The binder, an antibody Fv, covers a mostly helical surface of a helix-turn-helix domain-containing protein from Streptomyces, where small alanines lie among aspartates and arginines. All structures and binding outcomes here are computed, not measured.

Target sequence: MMSTEETLRLTVAALMQLTRERQPDVAAAIGLTQPQLSRRQSGKSAWTLTDCDRLAAHWGMPTLDLLAGPTHAAGCLPAARRPTTGTQTAMPLAPPAPAPPAPPTAPPAPAE

Starting design: VH: EVKLLESGGGLVQPGGSQKLSCAASGFTISDYLMSWVRQAPGKGLEWIGEITSTEGTTNYTPSLKDKFIISRDNAKNTLYLQMSKVRSEDTALYYCARVAGNAFQYWGQGTTLTVSS VL: DIVMTQAAFSNPVTLGTSASISCRSSKSLTLSNGNAFLYWYLQKPGQSPQLLIYQGSYRFSGVPDRFSSSGSGTDFTLRISRVEAEDVGVYYCAQAYNIRRTFGGGTKLEIK

Modelled complex:
């Protein structure tokens, strides 16, 4: 049985491959240096819960879905972030959003 | 449906303190990175800071560090912004936002803090 | 911090024509996959900001395909084809490099 951290390392690798991100890209997204991220992925340093929260925010899913394994996490990745074979050069569409918010009940922000 | 509702604004004297609230519905706030952003009258947007989902780690714009404290109450599904030693330049419309993909995907309507001179 | 620079006003446009809004960052925001730590928001008069474009080029859900973003490195452009009256407002670029966020000063789109 793999540990949660071993599973997370596989998930990070899988998501990086799906999004075509490299270690420097992910490190910049979550506030690490590339060597700090590399040590986490090689098992020389542990991923922290804060790291997991930032990885999840970067890839657009709740932290528990990120931690649930590489197959589950890949399925939670927003469709625009997944590769679209034969359509990679097409403009990606964002995932469906919830309905727009209701009109504001507070004073409107001034326009410039 | 995702909904964010800020409250707790109003008139405050310089040097005073205020606590703003953001009630979330349609999602659990501890599942997402949450943020506060403000907009002074006639001005642009300024990021205040964030709180991470599971661990609750906070980060702030450096000039606002030690003046503003972000916290949350998971049982009430509510985000807070505690402000101290407020000045006239803190007069603004204060928004909370849910973060995903490192973007502010959902915003509340904002609550106005007015600091009298 | 990374400084994001925008002109305060766009050239006024005629309904149905194209508009372009420029944003410049003090640091390169480009990832190895061609995306960027670059985001676009629209604040319509009297409303809260709304997300248009994330990670340099992806449209958020519900955003019409007449909005697109291009650019790399330090120079980015939001293009609006077939401008409609509802597109009036202030457009903000923002960056999310290394967990810090900063916004440009905003560019007001005006209709002739």
């Amino acid at each position: 049985m793999m540990s949660t951290e071993e599973t997370l390392r596989l998930t990070v690798a899988a998501l990086m491959q799906l999004t075509r991100e490299r270690q420097p890209d992910v490190a910049a997204a979550i506030g690490l240096t590339q060597p700090q991220l590399s040590r986490r992925q090689s098992g020389k340093s542990a991923w922290t819960l804060t790291d997991c929260d930032r990885l999840a925010a970067h890839w657009g899913m709740p932290t528990l879905d990120l931690l649930a394994g590489p197959t589950h996490a890949a399925g939670c990745l927003p469709a625009a972030r997944r590769p679209t074979t034969g359509t990679q050069t097409a403009m990606p569409l964002a995932p469906p959003a919830p309905a727009p918010p209701a009109p504001p009940t507070a004073p409107p922000a001034p326009a410039e | 449906e995702v909904k964010l509702l800020e409250s707790g604004g109003g008139l405050v004297q310089p040097g005073g303190s205020q606590k703003l609230s953001c009630a979330a519905s349609g999602f659990t706030i501890s599942d997402y990175l949450m943020s506060w952003v403000r907009q002074a009258p006639g001005k642009g947007l300024e990021w205040i800071g964030e709180i991470t989902s599971t661990e609750g780690t906070t980060n702030y714009t450096p000039s606002l560090k030690d003046k503003f404290i972000i916290s949350r109450d998971n049982a009430k599904n509510t985000l807070y912004l505690q402000m101290s030693k407020v000045r006239s330049e803190d007069t603004a419309l204060y928004y909370c936002a849910r973060v995903a993909g490192n973007a502010f995907q959902y915003w509340g309507q904002g609550t106005t803090l007015t600091v009298s001179s | 911090d990374i400084v994001m620079t925008q002109a305060a006003f766009s050239n006024p446009v005629t309904l149905g024509t194209s508009a372009s809004i420029s944003c410049r960052s003090s640091k390169s925001l480009t990832l190895s996959n061609g995306n960027a730590f670059l985001y676009w928001y629209l604040q319509k008069p009297g409303q809260s900001p709304q997300l248009l474009i994330y990670q340099g080029s992806y449209r958020f859900s519900g955003v019409p395909d007449r909005f697109s973003s291009s650019g790399s490195g330090t120079d980015f452009t939001l293009r609006i084809s077939r401008v409609e009256a509802e597109d009036v407002g202030v457009y903000y670029c923002a960056q999310a490099y290394n967990i810090r966020r900063t916004f440009g000063g905003g560019t007001k789109l005006e209709i002739k």

Numbering is sequential along each chain, not by an antibody scheme. Binder residues are marked VH or VL, and unmarked residues belong to the target. Initially, CDR-H2 meets Thr50 and Asp53, CDR-H3 meets Ala57 and His58, and the VL loops cover Asp25, Ala28 and Arg81. Each round is compared with the working design, the best so far.

## Round 1

VH p.Thr57Val with VL p.Phe37Trp/p.Arg59Lys is predicted to impair binding severely. No reliable complex emerges. Valine lacks the hydroxyl with which VH Thr57 can hydrogen-bond to Thr50, and tryptophan may crowd Ala28 and Ala29, where VL Phe37 rests. VL Arg59 has no stable contact to lose. The effects cannot be separated.

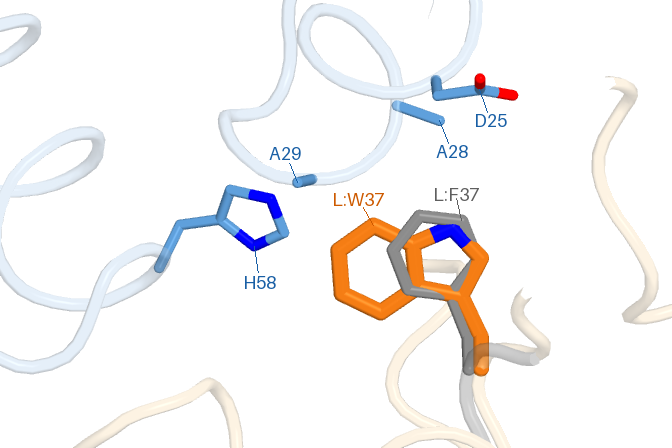
VL p.Phe37Trp on the earlier pose near Asp25, Ala28, Ala29 and His58, with the old side chain gray, the new one orange and target residues blue. Each close-up shows one of several predicted models, with close polar atoms joined by dashes; only those that persist from model to model count as bonds in the text.

## Round 2

VH p.Asn102Ile with VL p.Asn98Ser underperforms badly in silico. Its placement is uncertain. VH Asn102 lies against His58, where a branched hydrocarbon may fit poorly. VL Asn98 bonds to Ala28 backbone to backbone, which serine could in principle also do.

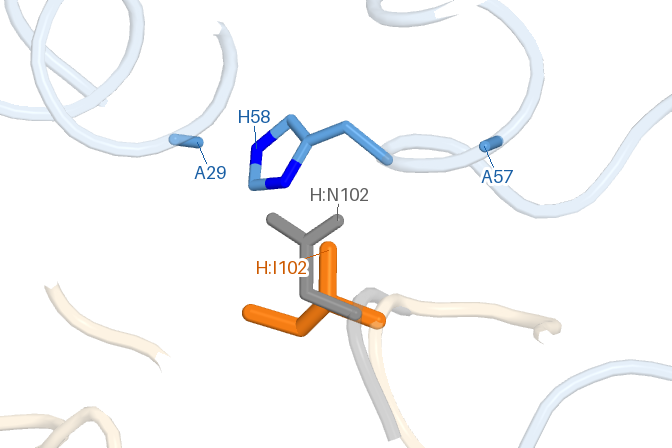
VH p.Asn102Ile beside Ala29, Ala57 and His58.

## Round 3

With VH p.Ser53Lys/p.Tyr106Ile, the Fv is predicted to bind much more weakly. The model cannot settle on a pose. VH Ser53 hydrogen-bonds to Asp53 and Thr63, and lysine may be too long there despite complementing the aspartate's charge. VH Tyr106 has no steady contact but could support CDR-H3.

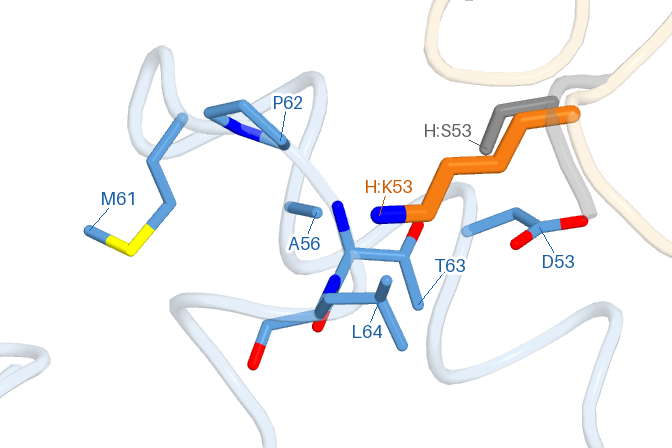
VH p.Ser53Lys on the earlier pose near Asp53 and Thr63.

## Round 4

VH p.Thr52Ile is predicted to impair binding greatly. This change alone leaves no dependable pose. VH Thr52 hydrogen-bonds to Asp53 and sits against Arg54, so isoleucine probably puts too much nonpolar bulk beside charged groups.

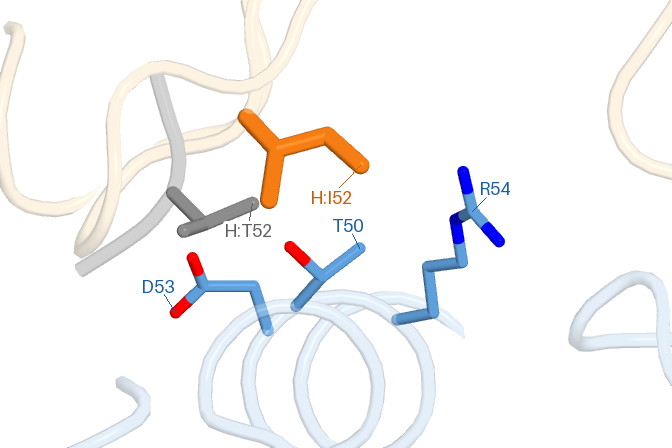
VH p.Thr52Ile beside Thr50, Asp53 and Arg54.

## Round 5

VH p.Thr57Pro with VL p.Leu31Tyr/p.Ser61Arg underperforms by a wide margin in silico. The docking becomes unreliable. Proline removes the VH Thr57 hydroxyl near Thr50 and constrains the backbone, while tyrosine brings a large ring to the VL Leu31 contact with Asp25. VL Ser61 makes no lasting contact. No single cause is isolated.

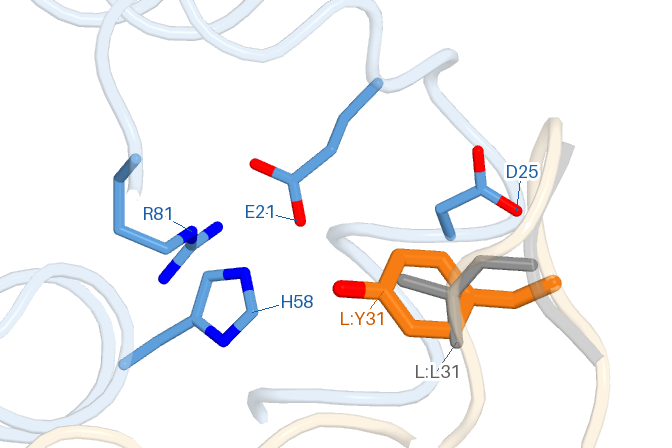
VL p.Leu31Tyr on the earlier pose near Glu21, Asp25, His58 and Arg81.

## Round 6

VL p.Tyr58His leaves predicted binding about the same. VL Tyr58 leans on Ala80 and Arg81, whereas histidine only grazes Ala80. The pose shifts and VH Glu55 leaves Thr50, so these contacts seem to contribute little. The starting sequence remains the working design.

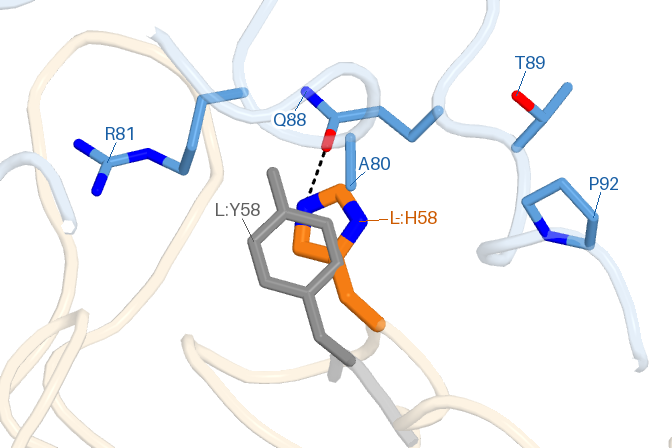
VL p.Tyr58His near Ala80 and Arg81.

## Round 7

VH p.Gly101Leu with VL p.Leu31Arg outperforms the working design in silico. In CDR-H3, VH Leu101 exchanges glycine's backbone bond to Ala57 for side-chain packing against Gly60, Pro78 and Arg81. In CDR-L1, VL Arg31 keeps the Asp25 contact and adds a hydrogen bond to its backbone.

As the pose shifts, VH Asn102 bonds to Arg81 and VL Asn33 reaches Pro83 and Thr84, while VH contacts with Ala57, Thr63 and Thr50 are lost. Added nonpolar burial and a cation near an acid are both plausible reasons for the gain. The pair is carried forward.

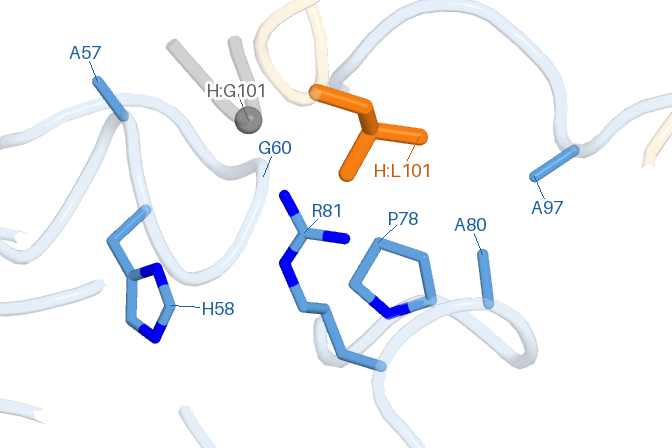
VH p.Gly101Leu among Ala57, Gly60, Pro78 and Arg81.

## Round 8

VH p.Gly56Asn with VL p.Tyr58Pro is predicted to bind far more weakly. No trustworthy pose remains. VH Gly56 only skims Asp53 but may allow a tight CDR-H2 turn. VL Tyr58 touches Ala80, and since histidine is tolerated there, any harm from proline may come through the backbone.

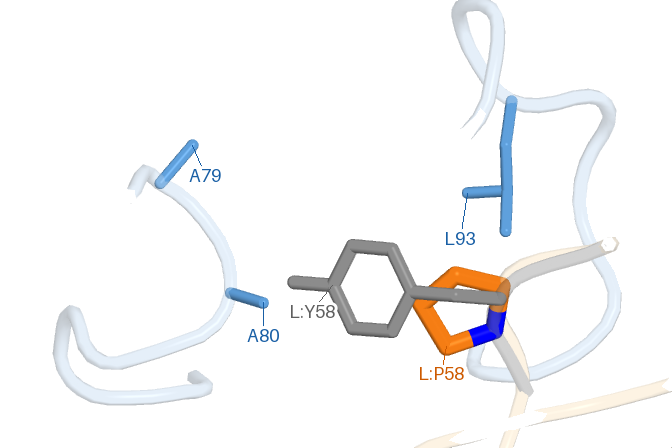
VL p.Tyr58Pro on the earlier pose near Ala79, Ala80 and Leu93.

## Round 9

For VL p.Gly34Pro, the prediction is much weaker binding. The Fv adopts a different pose, in which proline makes no steady contact. VL Gly34 merely brushes Thr84, so altered CDR-L1 shape is a likelier explanation than lost contact.

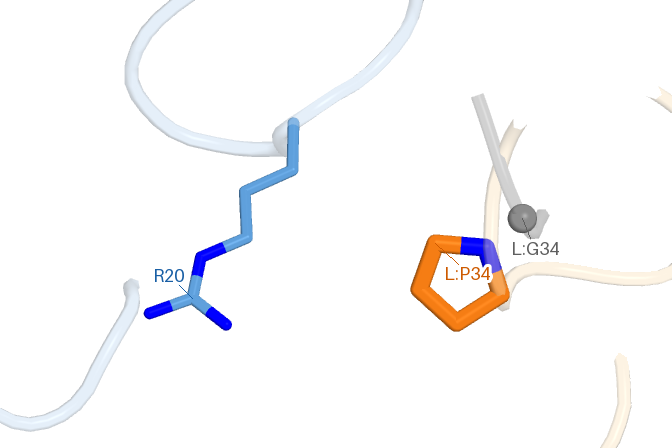
VL p.Gly34Pro near Arg20, with the old binder laid onto the new pose.

## Round 10

VL p.Gly34Ala underperforms heavily in silico. Adding just a methyl group near Thr84 leaves the complex poorly defined. Together with proline, this suggests that the loop needs glycine's backbone freedom or has no room for a side chain.

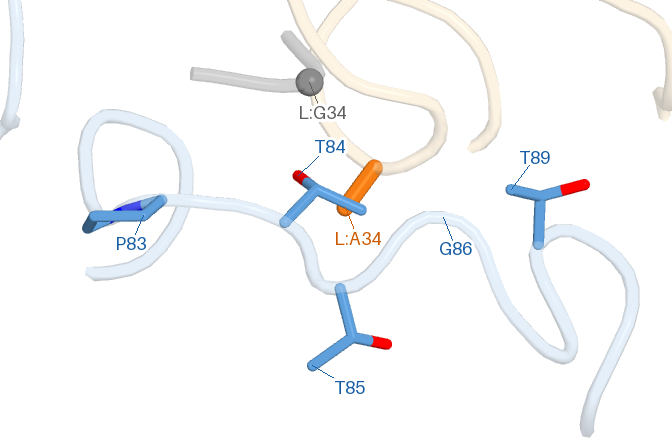
VL p.Gly34Ala on the earlier pose near Pro83, Thr84 and Thr85.

## Round 11

VH p.Asn102Lys with VL p.Tyr54Thr/p.Ile99Val is predicted to impair binding sharply. The model finds no convincing arrangement. VH Asn102 hydrogen-bonds to Arg81, which could repel lysine. Valine shortens VL Ile99 where it meets Ile30, Gly31 and Arg54, and framework VL Tyr54 has only glancing contacts, including Ala80. Any of the three could contribute.

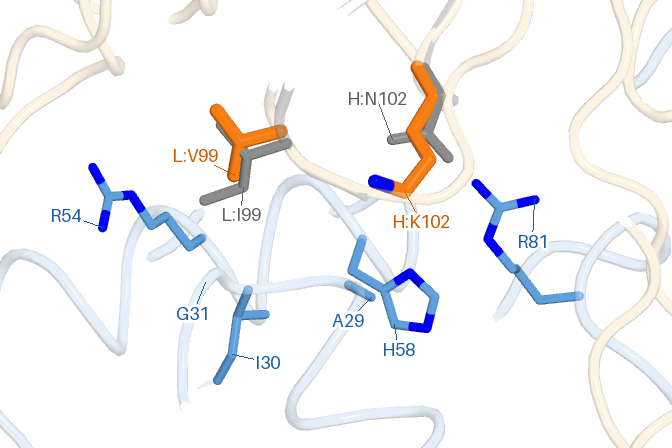
VL p.Ile99Val and VH p.Asn102Lys on the earlier pose near Ile30, Gly31, Arg54 and Arg81.

## Round 12

VL p.Phe37Tyr performs on a par with the working design in silico. VL Phe37 now lies against His58 and Arg81, and tyrosine keeps only His58. A hydrogen bond to Thr84 passes from VL Asn35 to the backbone of VL Gly34. The hydroxyl brings no apparent benefit, and phenylalanine stays.

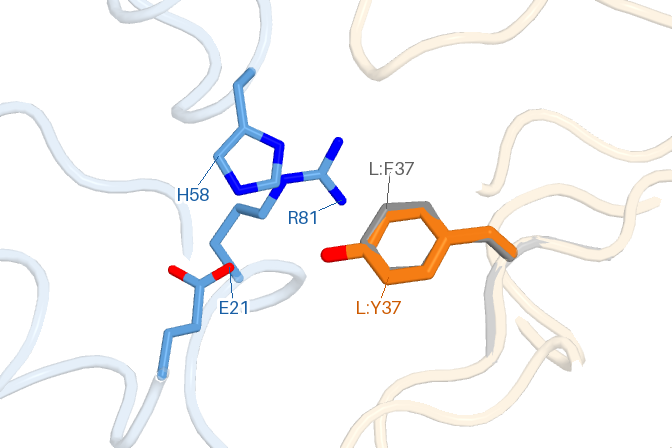
VL p.Phe37Tyr beside Glu21, His58 and Arg81.

## Round 13

VH p.Ser53Asp/p.Gly56Arg with VL p.Tyr97Arg is predicted to bind much more weakly. Its pose cannot be assigned with confidence. Aspartate puts a like charge where VH Ser53 hydrogen-bonds to Asp53, and arginine may strain the turn at VH Gly56. VL Tyr97 only lightly touches Ala28 and Ala29, which offer arginine no countercharge. Blame cannot be apportioned.

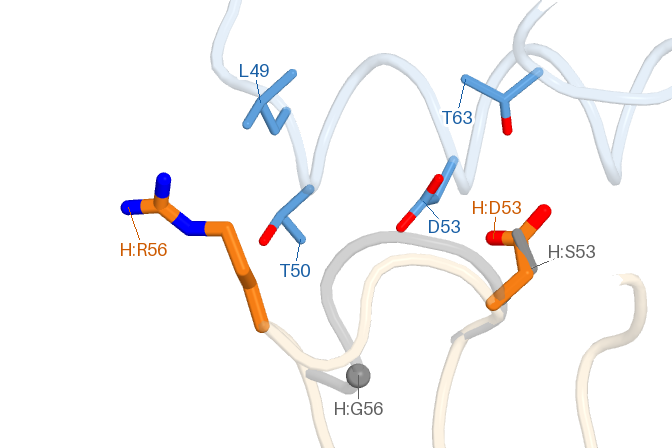
VH p.Ser53Asp/p.Gly56Arg on the earlier pose near Leu49, Thr50, Asp53 and Thr63.

## Round 14

VL p.Asn35Asp is predicted to improve binding. VL Asn35 hydrogen-bonds to Thr84 and the Arg82 backbone, whereas aspartate forms a salt bridge with Arg81 in a different pose. The two side chains are nearly the same size, so charge pairing is the likely benefit, though the rearrangement may also help. The change joins the working design.

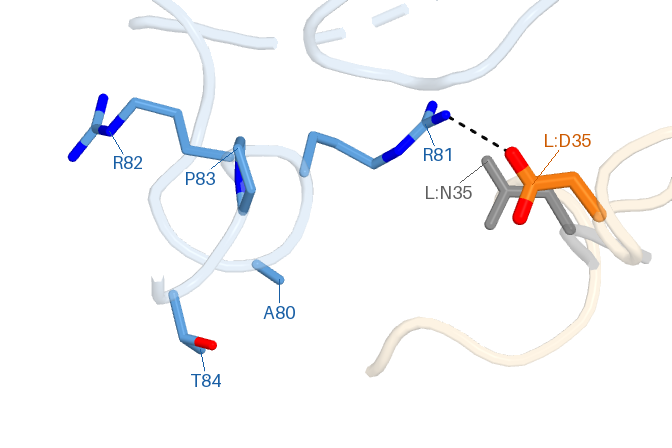
VL p.Asn35Asp beside Arg81, Arg82 and Thr84.

## Round 15

With VH p.Leu33Ile/p.Glu55Ser and VL p.Asn98Gly, the Fv is predicted to bind more tightly. VH Ser55 keeps glutamate's contacts with Leu49, Thr50 and Asp53 and adds hydrogen bonds to the latter two, plausibly also relieving repulsion from Asp53. VH Ile33 touches Arg54 as well as Ala57. VL Gly98 preserves the backbone bond to Ala28, which evidently needs no side chain.

The pose shifts, and VL Ile99 loses Ile30. All three changes are kept, though their separate contributions are unknown.

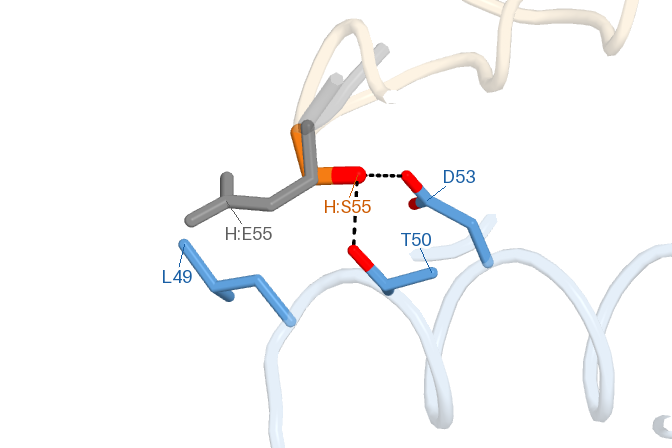
VH p.Glu55Ser beside Leu49, Thr50 and Asp53.

## Round 16

VH p.Thr52Asn with VL p.Gln55Leu falls far short of the working design in silico. VH Asn52 still touches Asp53. VL Leu55 rests on Arg81 but cannot make glutamine's hydrogen bonds to that residue and the His58 backbone. In the shifted pose, VL Arg31 gains a bond to His58, while VH Thr57 loses packing with Thr50 and VL Phe37 with Asp25. The lost hydrogen bonds may matter, but so may replacing VH Thr52.

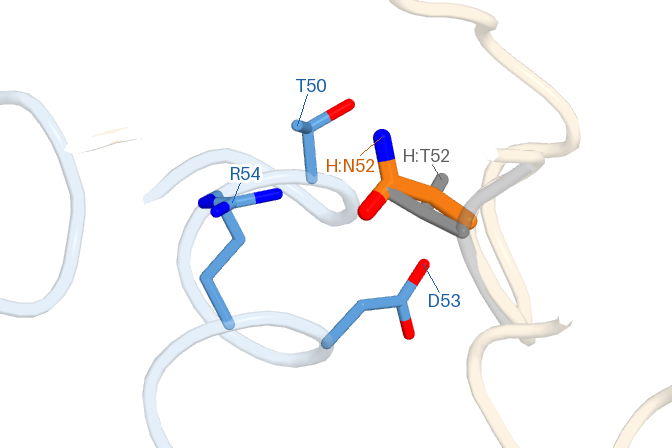
VH p.Thr52Asn near Thr50, Asp53 and Arg54, with the old binder laid onto the new pose.

## What the target wants

The best design comes from round 15 and far outperforms the start in silico, with a confidently modelled interface. It carries VH p.Leu33Ile/p.Glu55Ser/p.Gly101Leu and VL p.Leu31Arg/p.Asn35Asp/p.Asn98Gly.

Final design: VH: EVKLLESGGGLVQPGGSQKLSCAASGFTISDYIMSWVRQAPGKGLEWIGEITSTSGTTNYTPSLKDKFIISRDNAKNTLYLQMSKVRSEDTALYYCARVALNAFQYWGQGTTLTVSS VL: DIVMTQAAFSNPVTLGTSASISCRSSKSLTRSNGDAFLYWYLQKPGQSPQLLIYQGSYRFSGVPDRFSSSGSGTDFTLRISRVEAEDVGVYYCAQAYGIRRTFGGGTKLEIK

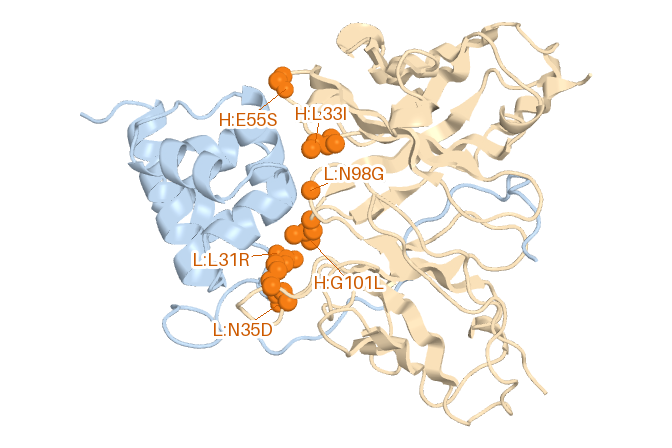
The final complex, with the target pale blue, the binder pale orange and side chains that differ from the start as orange spheres.

Around Thr50 and Asp53, the predictions favor small hydroxyl side chains: VH Thr52, Ser53, Thr54, Ser55 and Thr57. Nonpolar side chains suit the neighboring surfaces, with VH Ile33 on Ala57, VH Leu101 on Gly60 and Pro78, and VL Phe37 over Ala28 and Ala29. Backbone bonds from VH Leu101 to Ala57 and VL Gly98 to Ala28 accompany this packing.

The models also favor complementary charges: VL Asp35 with Arg81, VH Glu50 with Arg54, and VL Arg31 with Glu21, although VL Arg31 also lies near the like-charged Arg81. Neutral polar groups complete the site, with VL Ser32 at Asp25, VH Asn102 at His58 and VL Gln55 at Arg81.

The clearest things to avoid, judging from single changes, are nonpolar bulk at VH Thr52 and replacement of VL Gly34. Combined changes argue more tentatively against bulky or charged residues at VH Ser53, replacing VH Gly56, Thr57 or Asn102, and losing the hydrogen bonds of VL Gln55.